Biochemist: The target is a DUF192 domain-containing protein from Gammaproteobacteria.

Target sequence: MKPYRNAIALSLWLSGLTVGFALTPDLVQIAVGSTPFQVERAQTPQQRQHGLMFRQTLPPDQGMLFVQPTGPATFWMKNTYIPLDLLYFDSDGRLLQIEAGAPPCTTPDCPIYASDTATVRYILEINAGEAARHGIKPGDRLRLE

Starting minibinder sequence: MKKEKIEKLIEDYEKKPLLFNLDGGALEVALMTSDGEPVFMELKNKEQRFILWKAAKNPEKYKEKVIEFLKEKLKEQ

The predicted pose of the binder on its target:
Amino acid sequence: MKPYRNAIALSLWLSGLTVGFALTPDLVQIAVGSTPFQVERAQTPQQRQHGLMFRQTLPPDQGMLFVQPTGPATFWMKNTYIPLDLLYFDSDGRLLQIEAGAPPCTTPDCPIYASDTATVRYILEINAGEAARHGIKPGDRLRLE
Amino acid sequence: MKKEKIEKLIEDYEKKPLLFNLDGGALEVALMTSDGEPVFMELKNKEQRFILWKAAKNPEKYKEKVIEFLKEKLKEQ
Repeated sequence: MKPYRNAIALSLWLSGLTVGFALTPDLVQIAVGSTPFQVERAQTPQQRQHGLMFRQTLPPDQGMLFVQPTGPATFWMKNTYIPLDLLYFDSDGRLLQIEAGAPPCTTPDCPIYASDTATVRYILEINAGEAARHGIKPGDRLRLE
Repeated sequence: MKKEKIEKLIEDYEKKPLLFNLDGGALEVALMTSDGEPVFMELKNKEQRFILWKAAKNPEKYKEKVIEFLKEKLKEQ
């Protein structure tokens, strides 16, 4: 949303300034193989629940890293406006599975993207097509900082 | 209010097994009512997590197991 030039629009976005203080995300650098990403981490149940919902854009070098107790993973695109690649990693950081090009979903009946195995520790969400563009493939290693 | 939403889930799921999982939560699940309302529920253990994962992959086969899980959650209300 572009800022408006008059004082009324600026006053409304003082609330946005306050939100900026409260909602500035802590981005951390990770890598998949040789490809770096700047990610928000979703570690609590509430953070994982919200994910990237309602986001209008995601920079191509950014994403969200979900951290869960090792086990099966089930993800959906409910209220997600950005098409995404979903990358599933085991506890050693090995890429197990890519759900490429998951489309936005705002209907009541969204598809579930379940992991093939019960060994998932990390899930990375990035813009759709970024995994392919960077040659990211199963077996590649996640590096955390 | 959560009790009524769980009752709605049971009713909906008996008609058509739909399983929705929000953010791949290991200790929480979200199932969607036919009205599009998510109902968030805690998972007590890994067995419940595995049942819901299998149901996400094969909803018709695990329909009764999911309904049983929902009835347990209803009793907790």

Structural biologist: All structures and outcomes here are computed predictions, untested by experiment.

Biochemist: Binder M32 rests on target W76 and K78. Binder W53 lies against target P72, T117 and A118 and hydrogen-bonds to the S115 backbone. Will M32A with W53K let the binder engage more strongly?

Structural biologist: No, less strongly, by prediction. The variant cannot be placed reliably. Lost hydrophobic packing is plausible, but neither mutation can be singled out.

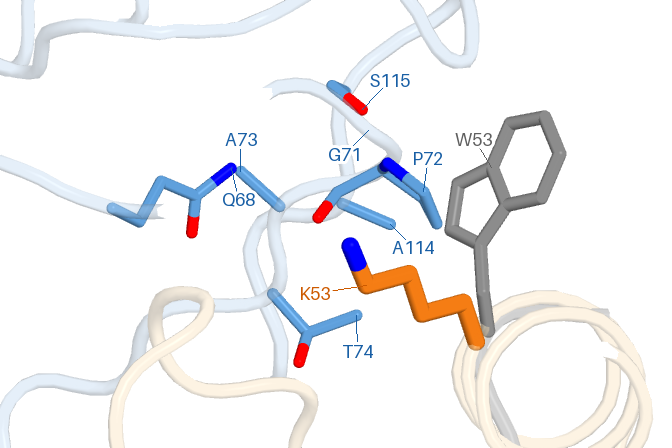
W53K overlaid on the earlier pose near target P72 and S115, with the old side chain gray, the new one orange and target residues blue. Dashes in these pictures mark polar contacts in a single prediction; the text goes by what most predictions agree on, which may be fewer bonds.

Biochemist: Binder L22 touches target Q49, M53 and W76, while binder R49 touches target G71 and P72 and hydrogen-bonds to the P69 and P72 backbones. With L22M and R49L, does the binder become less sticky?

Structural biologist: No, it is predicted to become stickier, making this our reference, the best design so far. The binder shifts: M22 contacts target T74 and makes a backbone hydrogen bond to it, and L49 rests on target P72. Binder L19 gains target D109 and C110, and binder D23 forms a salt bridge with target R48. The benefit may come from this overall repositioning.

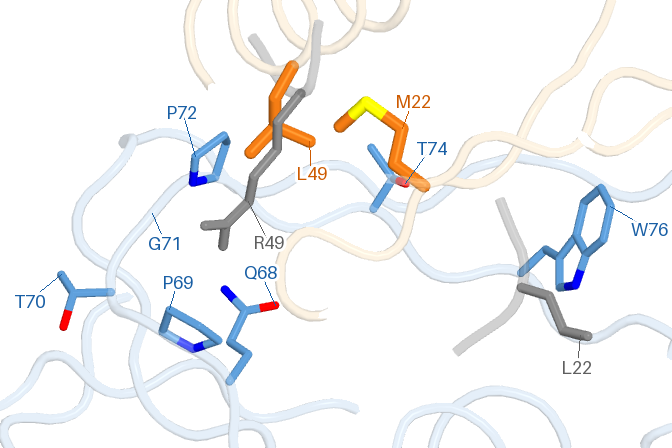
R49L and L22M with target P72, T74 and W76.

Biochemist: F50, in the binder's second helix, sits against target P72 and A118. Is F50I worth it?

Structural biologist: Probably not; binding is predicted to fall. Isoleucine only grazes those residues, presumably lacking the ring's reach.

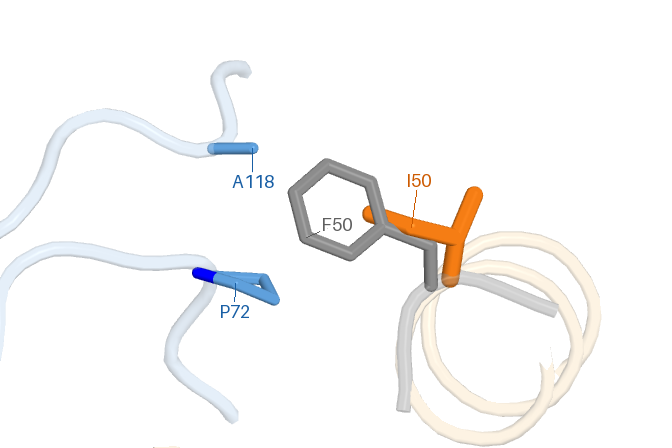
F50I beside target P72 and A118.

Biochemist: D23, on the binder's first strand, has that salt bridge to target R48. Does D23E render the binder less effective?

Structural biologist: Yes, less effective in the prediction. E23 touches target R48 and Q49 without the bridge. Other contacts rearrange, and binder K57 loses its hydrogen bond to target D116. The extra methylene may misplace the charge.

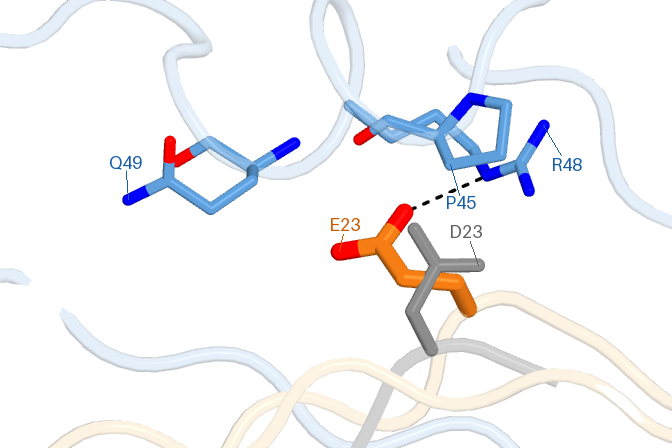
D23E with target P45, R48 and Q49.

Biochemist: Binder G36, on the third strand, skims target P108, and binder K57 bonds to the target's D116 backbone. Do G36Y and K57D make a better or a worse binder?

Structural biologist: A far worse one, as modelled, with no dependable placement. Tyrosine might crowd the strand, or aspartate, unable to donate lysine's hydrogen bond, might repel target D116.

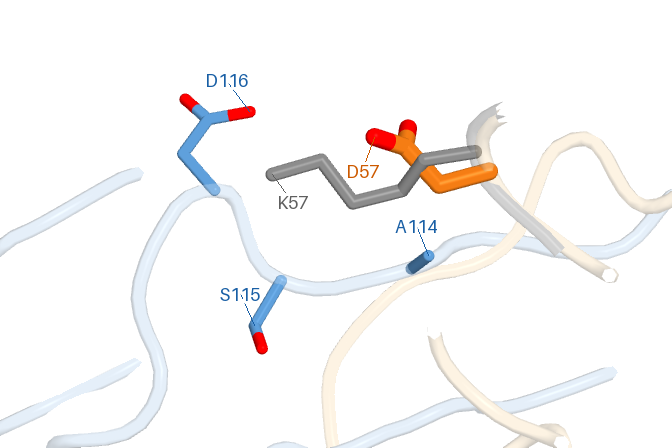
K57D overlaid on the earlier pose near target A114, S115 and D116.

Biochemist: Binder loop residue L19 contacts target D109, C110 and I112, and binder W53 still covers target P72, T117 and A118. Will L19Y with W53N strengthen engagement?

Structural biologist: No, predicted binding is much weaker, and the bound arrangement is uncertain. Asparagine probably cannot replace the broad indole ring, though tyrosine may contribute.

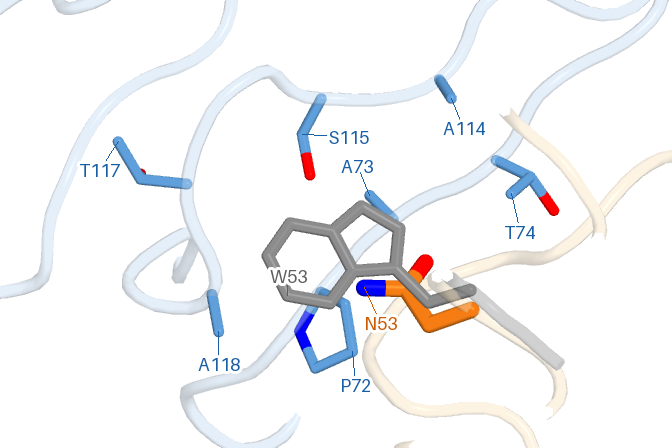
W53N overlaid on the earlier pose near target P72, T117 and A118.

Biochemist: Binder F20 brushes target W76 and I112, and binder A30, on the second strand, rests on that same W76. With F20M and A30T, is the binder less sticky?

Structural biologist: Yes, it is expected to be less sticky. No trustworthy pose emerges. Threonine might be too bulky beside target W76, but the two effects cannot be separated.

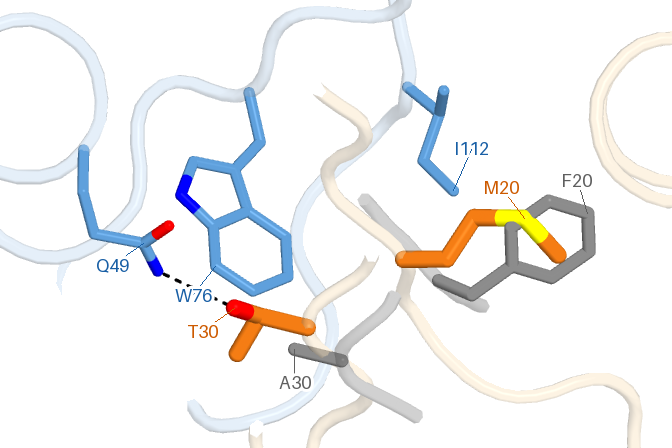
F20M and A30T with target Q49, W76 and I112.

Biochemist: Binder A26 sits in a loop against target P45. I'm thinking about A26V. Worth it?

Structural biologist: Probably not; predicted binding drops. The binder moves, leaving V26 just grazing target P69 and T70. Binder L19, M32 and K57 lose contacts with target C110, K78 and D116, respectively. The branched side chain may not fit where alanine does.

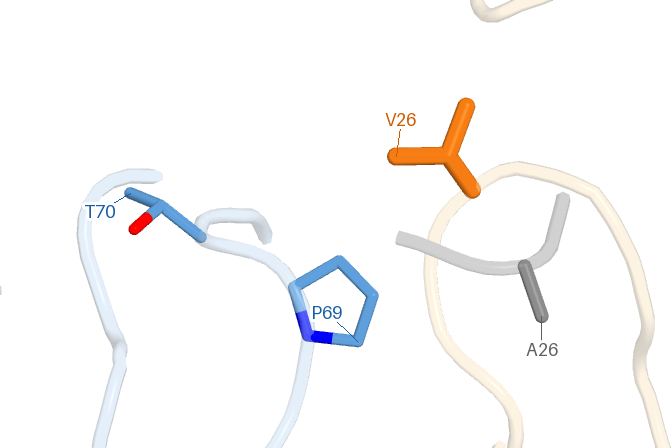
A26V near target P69 and T70, with the old binder overlaid on the new pose.

Biochemist: Back to binder F20 and its light contact with target W76 and I112. Does F20V alone make the binder less effective?

Structural biologist: Yes, far less effective, by prediction, and without a reliable pose. Phenylalanine's marginal contacts do not explain so large a loss.

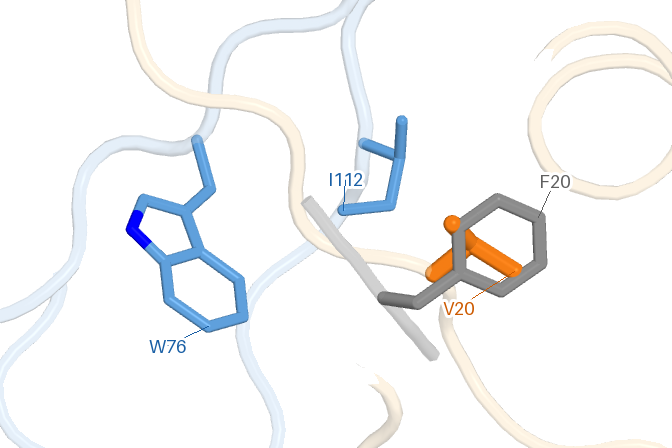
F20V overlaid on the earlier pose near target W76 and I112.

Biochemist: Binder K46 hardly reaches target T70, whereas binder W53 has its packing around target P72 and its bond to the S115 backbone. Is K46T with W53Q better or worse?

Structural biologist: Much worse in predicted binding, with no convincing placement. Glutamine can donate a hydrogen bond but lacks tryptophan's broad face, which I suspect matters, although K46T is not cleared.

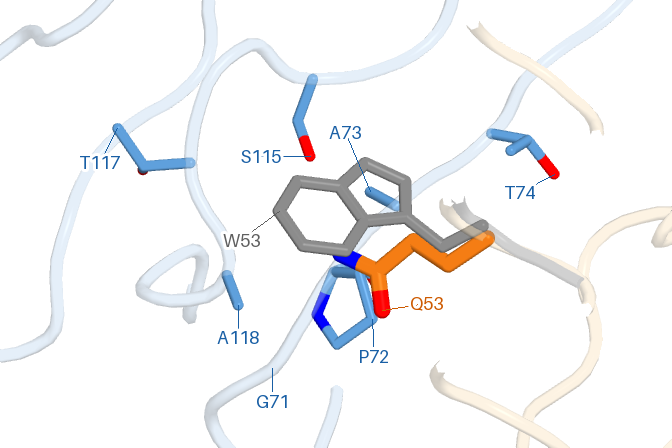
W53Q overlaid on the earlier pose near target P72, S115 and T117.

Biochemist: Binder L19 lies against target D109, C110 and I112, and binder M22 against target T74. Will L19H with M22V give a stronger hold?

Structural biologist: No, a weaker one is predicted. H19 hydrogen-bonds to target D109 and touches C110, P111 and I112. V22 keeps its backbone bond to target T74 but loses the packing, and binder K57 loses its bond to target D116. Those losses may outweigh the new bonds.

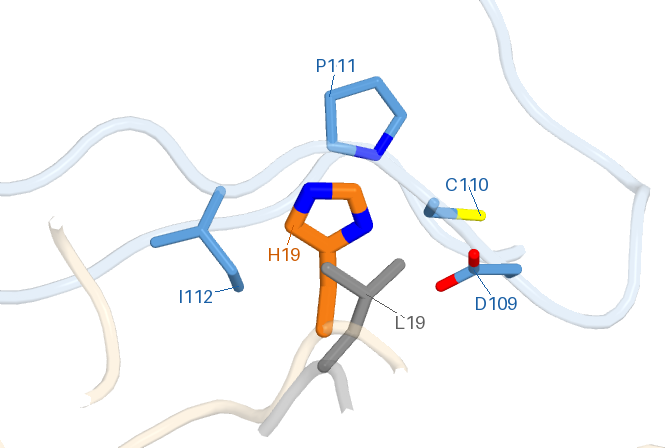
L19H with target D109, C110, P111 and I112.

Biochemist: Binder G24, in a loop, makes only glancing contact with target P69. Does G24T leave the binder less sticky?

Structural biologist: No, stickier, as computed, and the variant becomes the reference. T24 rests against target Q68 and hydrogen-bonds to the P72 backbone. Threonine offers both a methyl and a hydroxyl, which probably anchor a loop position that had little grip.

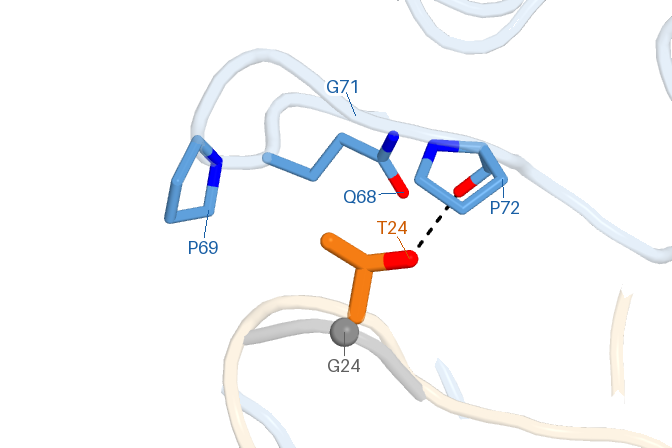
G24T with target Q68, P69 and P72.

Biochemist: Binder N21 hydrogen-bonds to target T74 and the F75 backbone, and touches W76. Is N21L worthwhile?

Structural biologist: Probably not; binding is expected to decline. Leucine touches all three residues, but its side chain cannot hydrogen-bond. This site seems to need polar partners as well as a fit in size.

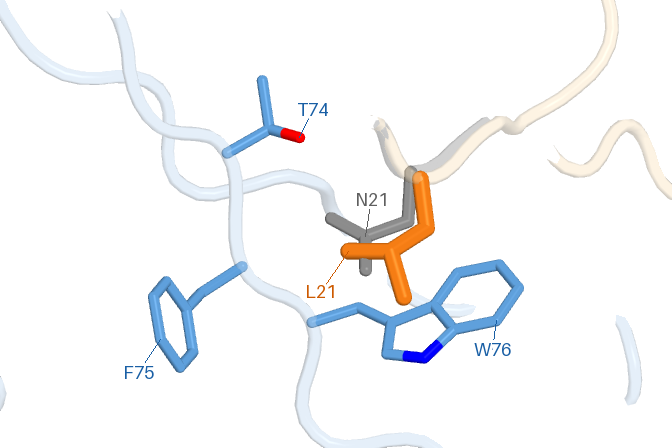
N21L with target T74, F75 and W76.

Biochemist: L19G removes the binder side chain lying on target D109, C110 and I112. Does that render it less effective?

Structural biologist: No, it is predicted to be more effective, so L19G joins the reference. G19 only skims the target, but binder K16 forms a salt bridge with target D109, binder L18 also meets D109, and binder F20 settles onto target I112. Glycine's flexibility may let these neighbors approach.

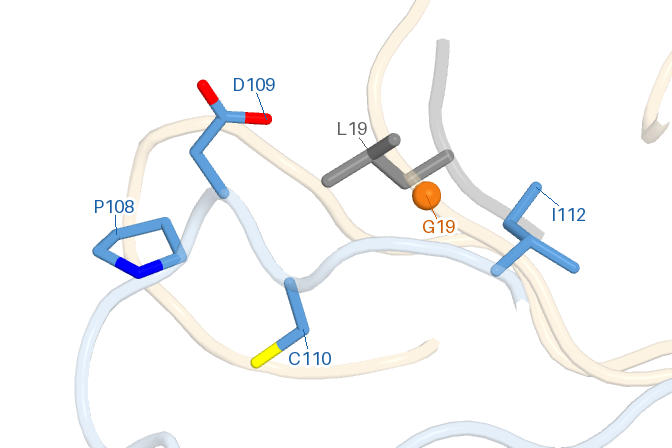
L19G with target D109, C110 and I112.

Biochemist: Binder L18 now touches target D109, and binder M22 touches target P72 and T74. Could you assess whether L18D with M22V is better or worse?

Structural biologist: Far worse, by prediction. D18 puts a negative charge beside target D109, while V22 retains only the backbone bond to target T74. Binder F20 and A56 leave target I112, and binder N21 loses its bond to target F75. Repulsion plausibly compounds lost packing, though M22V never appears alone.

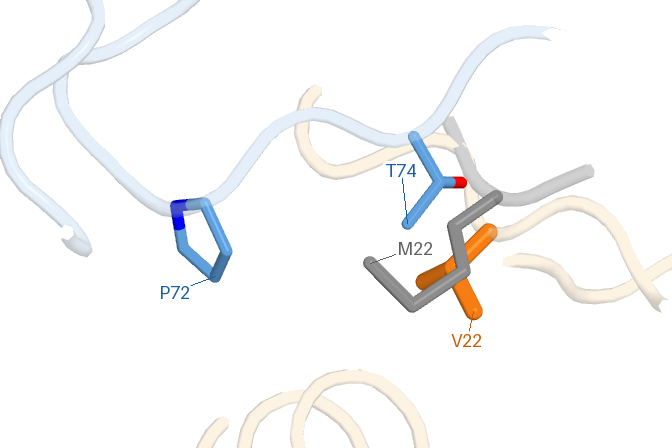
M22V beside target P72 and T74.

Biochemist: Binder W53 still spans target P72, T117 and A118 and bonds to the S115 backbone. Will W53T by itself strengthen engagement?

Structural biologist: No, modelled binding weakens greatly, and no pose is dependable. This variant isolates position 53, suggesting that a small polar side chain cannot replace the indole's combined packing and hydrogen bonding.

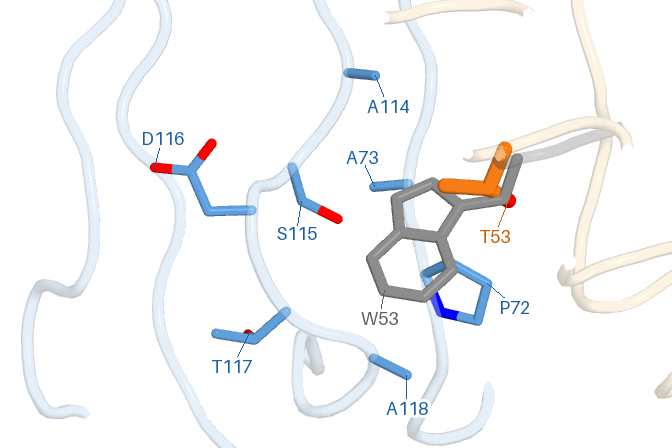
W53T with target P72, S115, T117 and A118.

Biochemist: Binder G25 lightly brushes target R48 and P69, and binder A56 sits on target I112. With G25W and A56W, does stickiness fall?

Structural biologist: Yes, sharply, according to the prediction. The complex is too uncertain to read contacts from. Either tryptophan could be too large for the space available.

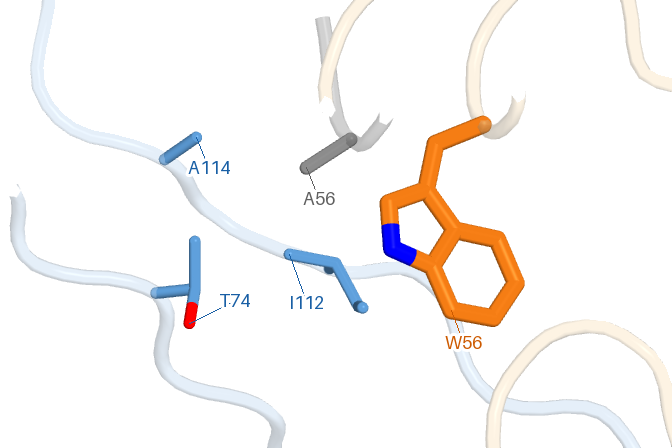
A56W with target T74, I112 and A114.

Biochemist: Binder M32 reaches from the second strand to target W76, K78 and P108. Is M32I worth making?

Structural biologist: Probably not; a loss of binding is predicted. I32 keeps target W76 and K78 but misses P108, and binder P38 loses target K78. Methionine's longer, flexible chain seems to span this patch better.

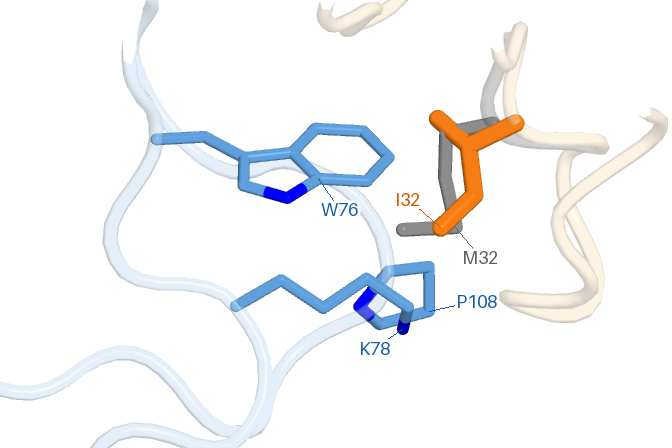
M32I with target W76, K78 and P108.

Biochemist: In this reference, binder F20 rests on target I112. Does F20G make the binder less effective?

Structural biologist: No, about equally effective as modelled, so the reference stays. G20 makes a backbone hydrogen bond to target T74, and binder M22 pairs with that residue backbone to backbone. Binder N21 trades its bonds to target T74 and F75 for one to the W76 backbone. These bonds may offset the missing ring. Valine's poor showing might then reflect its branching, though it comes from an earlier reference.

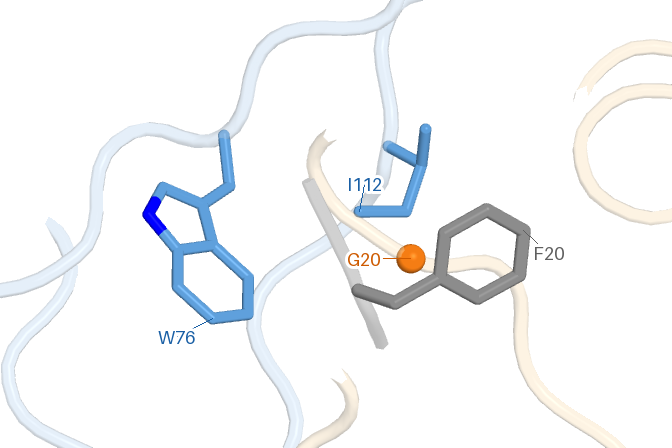
F20G beside target W76 and I112.

Biochemist: Which design comes out best overall?

Structural biologist: The one carrying L19G, L22M, G24T and R49L. It is predicted to bind far better than the start, with a confidently modelled interface.

Its sequence: MKKEKIEKLIEDYEKKPLGFNMDTGALEVALMTSDGEPVFMELKNKEQLFILWKAAKNPEKYKEKVIEFLKEKLKEQ

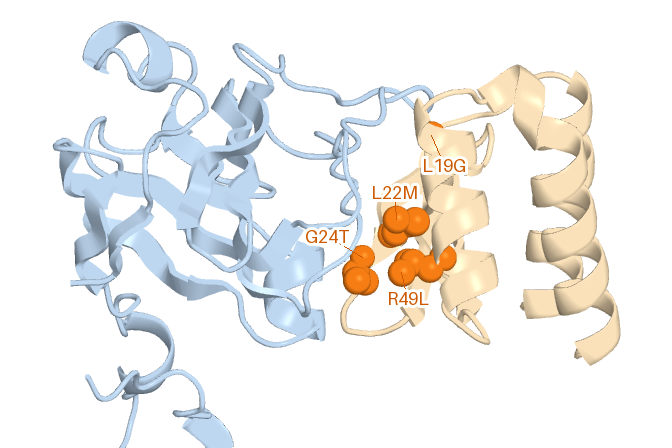
The whole final complex, with the target pale blue, the binder pale orange and side chains that differ from the start as orange spheres.

Biochemist: So what does this target want from a binder?

Structural biologist: The predictions favor aromatic side chains at binder positions 50 and 53 over target P72 and A118, with W53 also bonding to the target's S115 backbone. They favor a long, flexible M32 across target W76, K78 and P108. Hydrophobic M22 and L49 near target P72 are supported as a pair.

The favored polar contacts are precise: binder N21 with target T74 and F75, the short acid D23 with target R48, and binder T24 with the target's P72 backbone. Glycine at binder position 19 appears to help its neighbors reach target D109 and I112.

The predictions argue against shrinking W53 or F50, lengthening D23, making N21 nonpolar, or putting beta-branched residues at binder positions 20, 26 and 32. Less certainly, since the evidence comes from paired mutations, they disfavor acids facing target D109 or D116 and bulky residues at binder positions 25 and 56.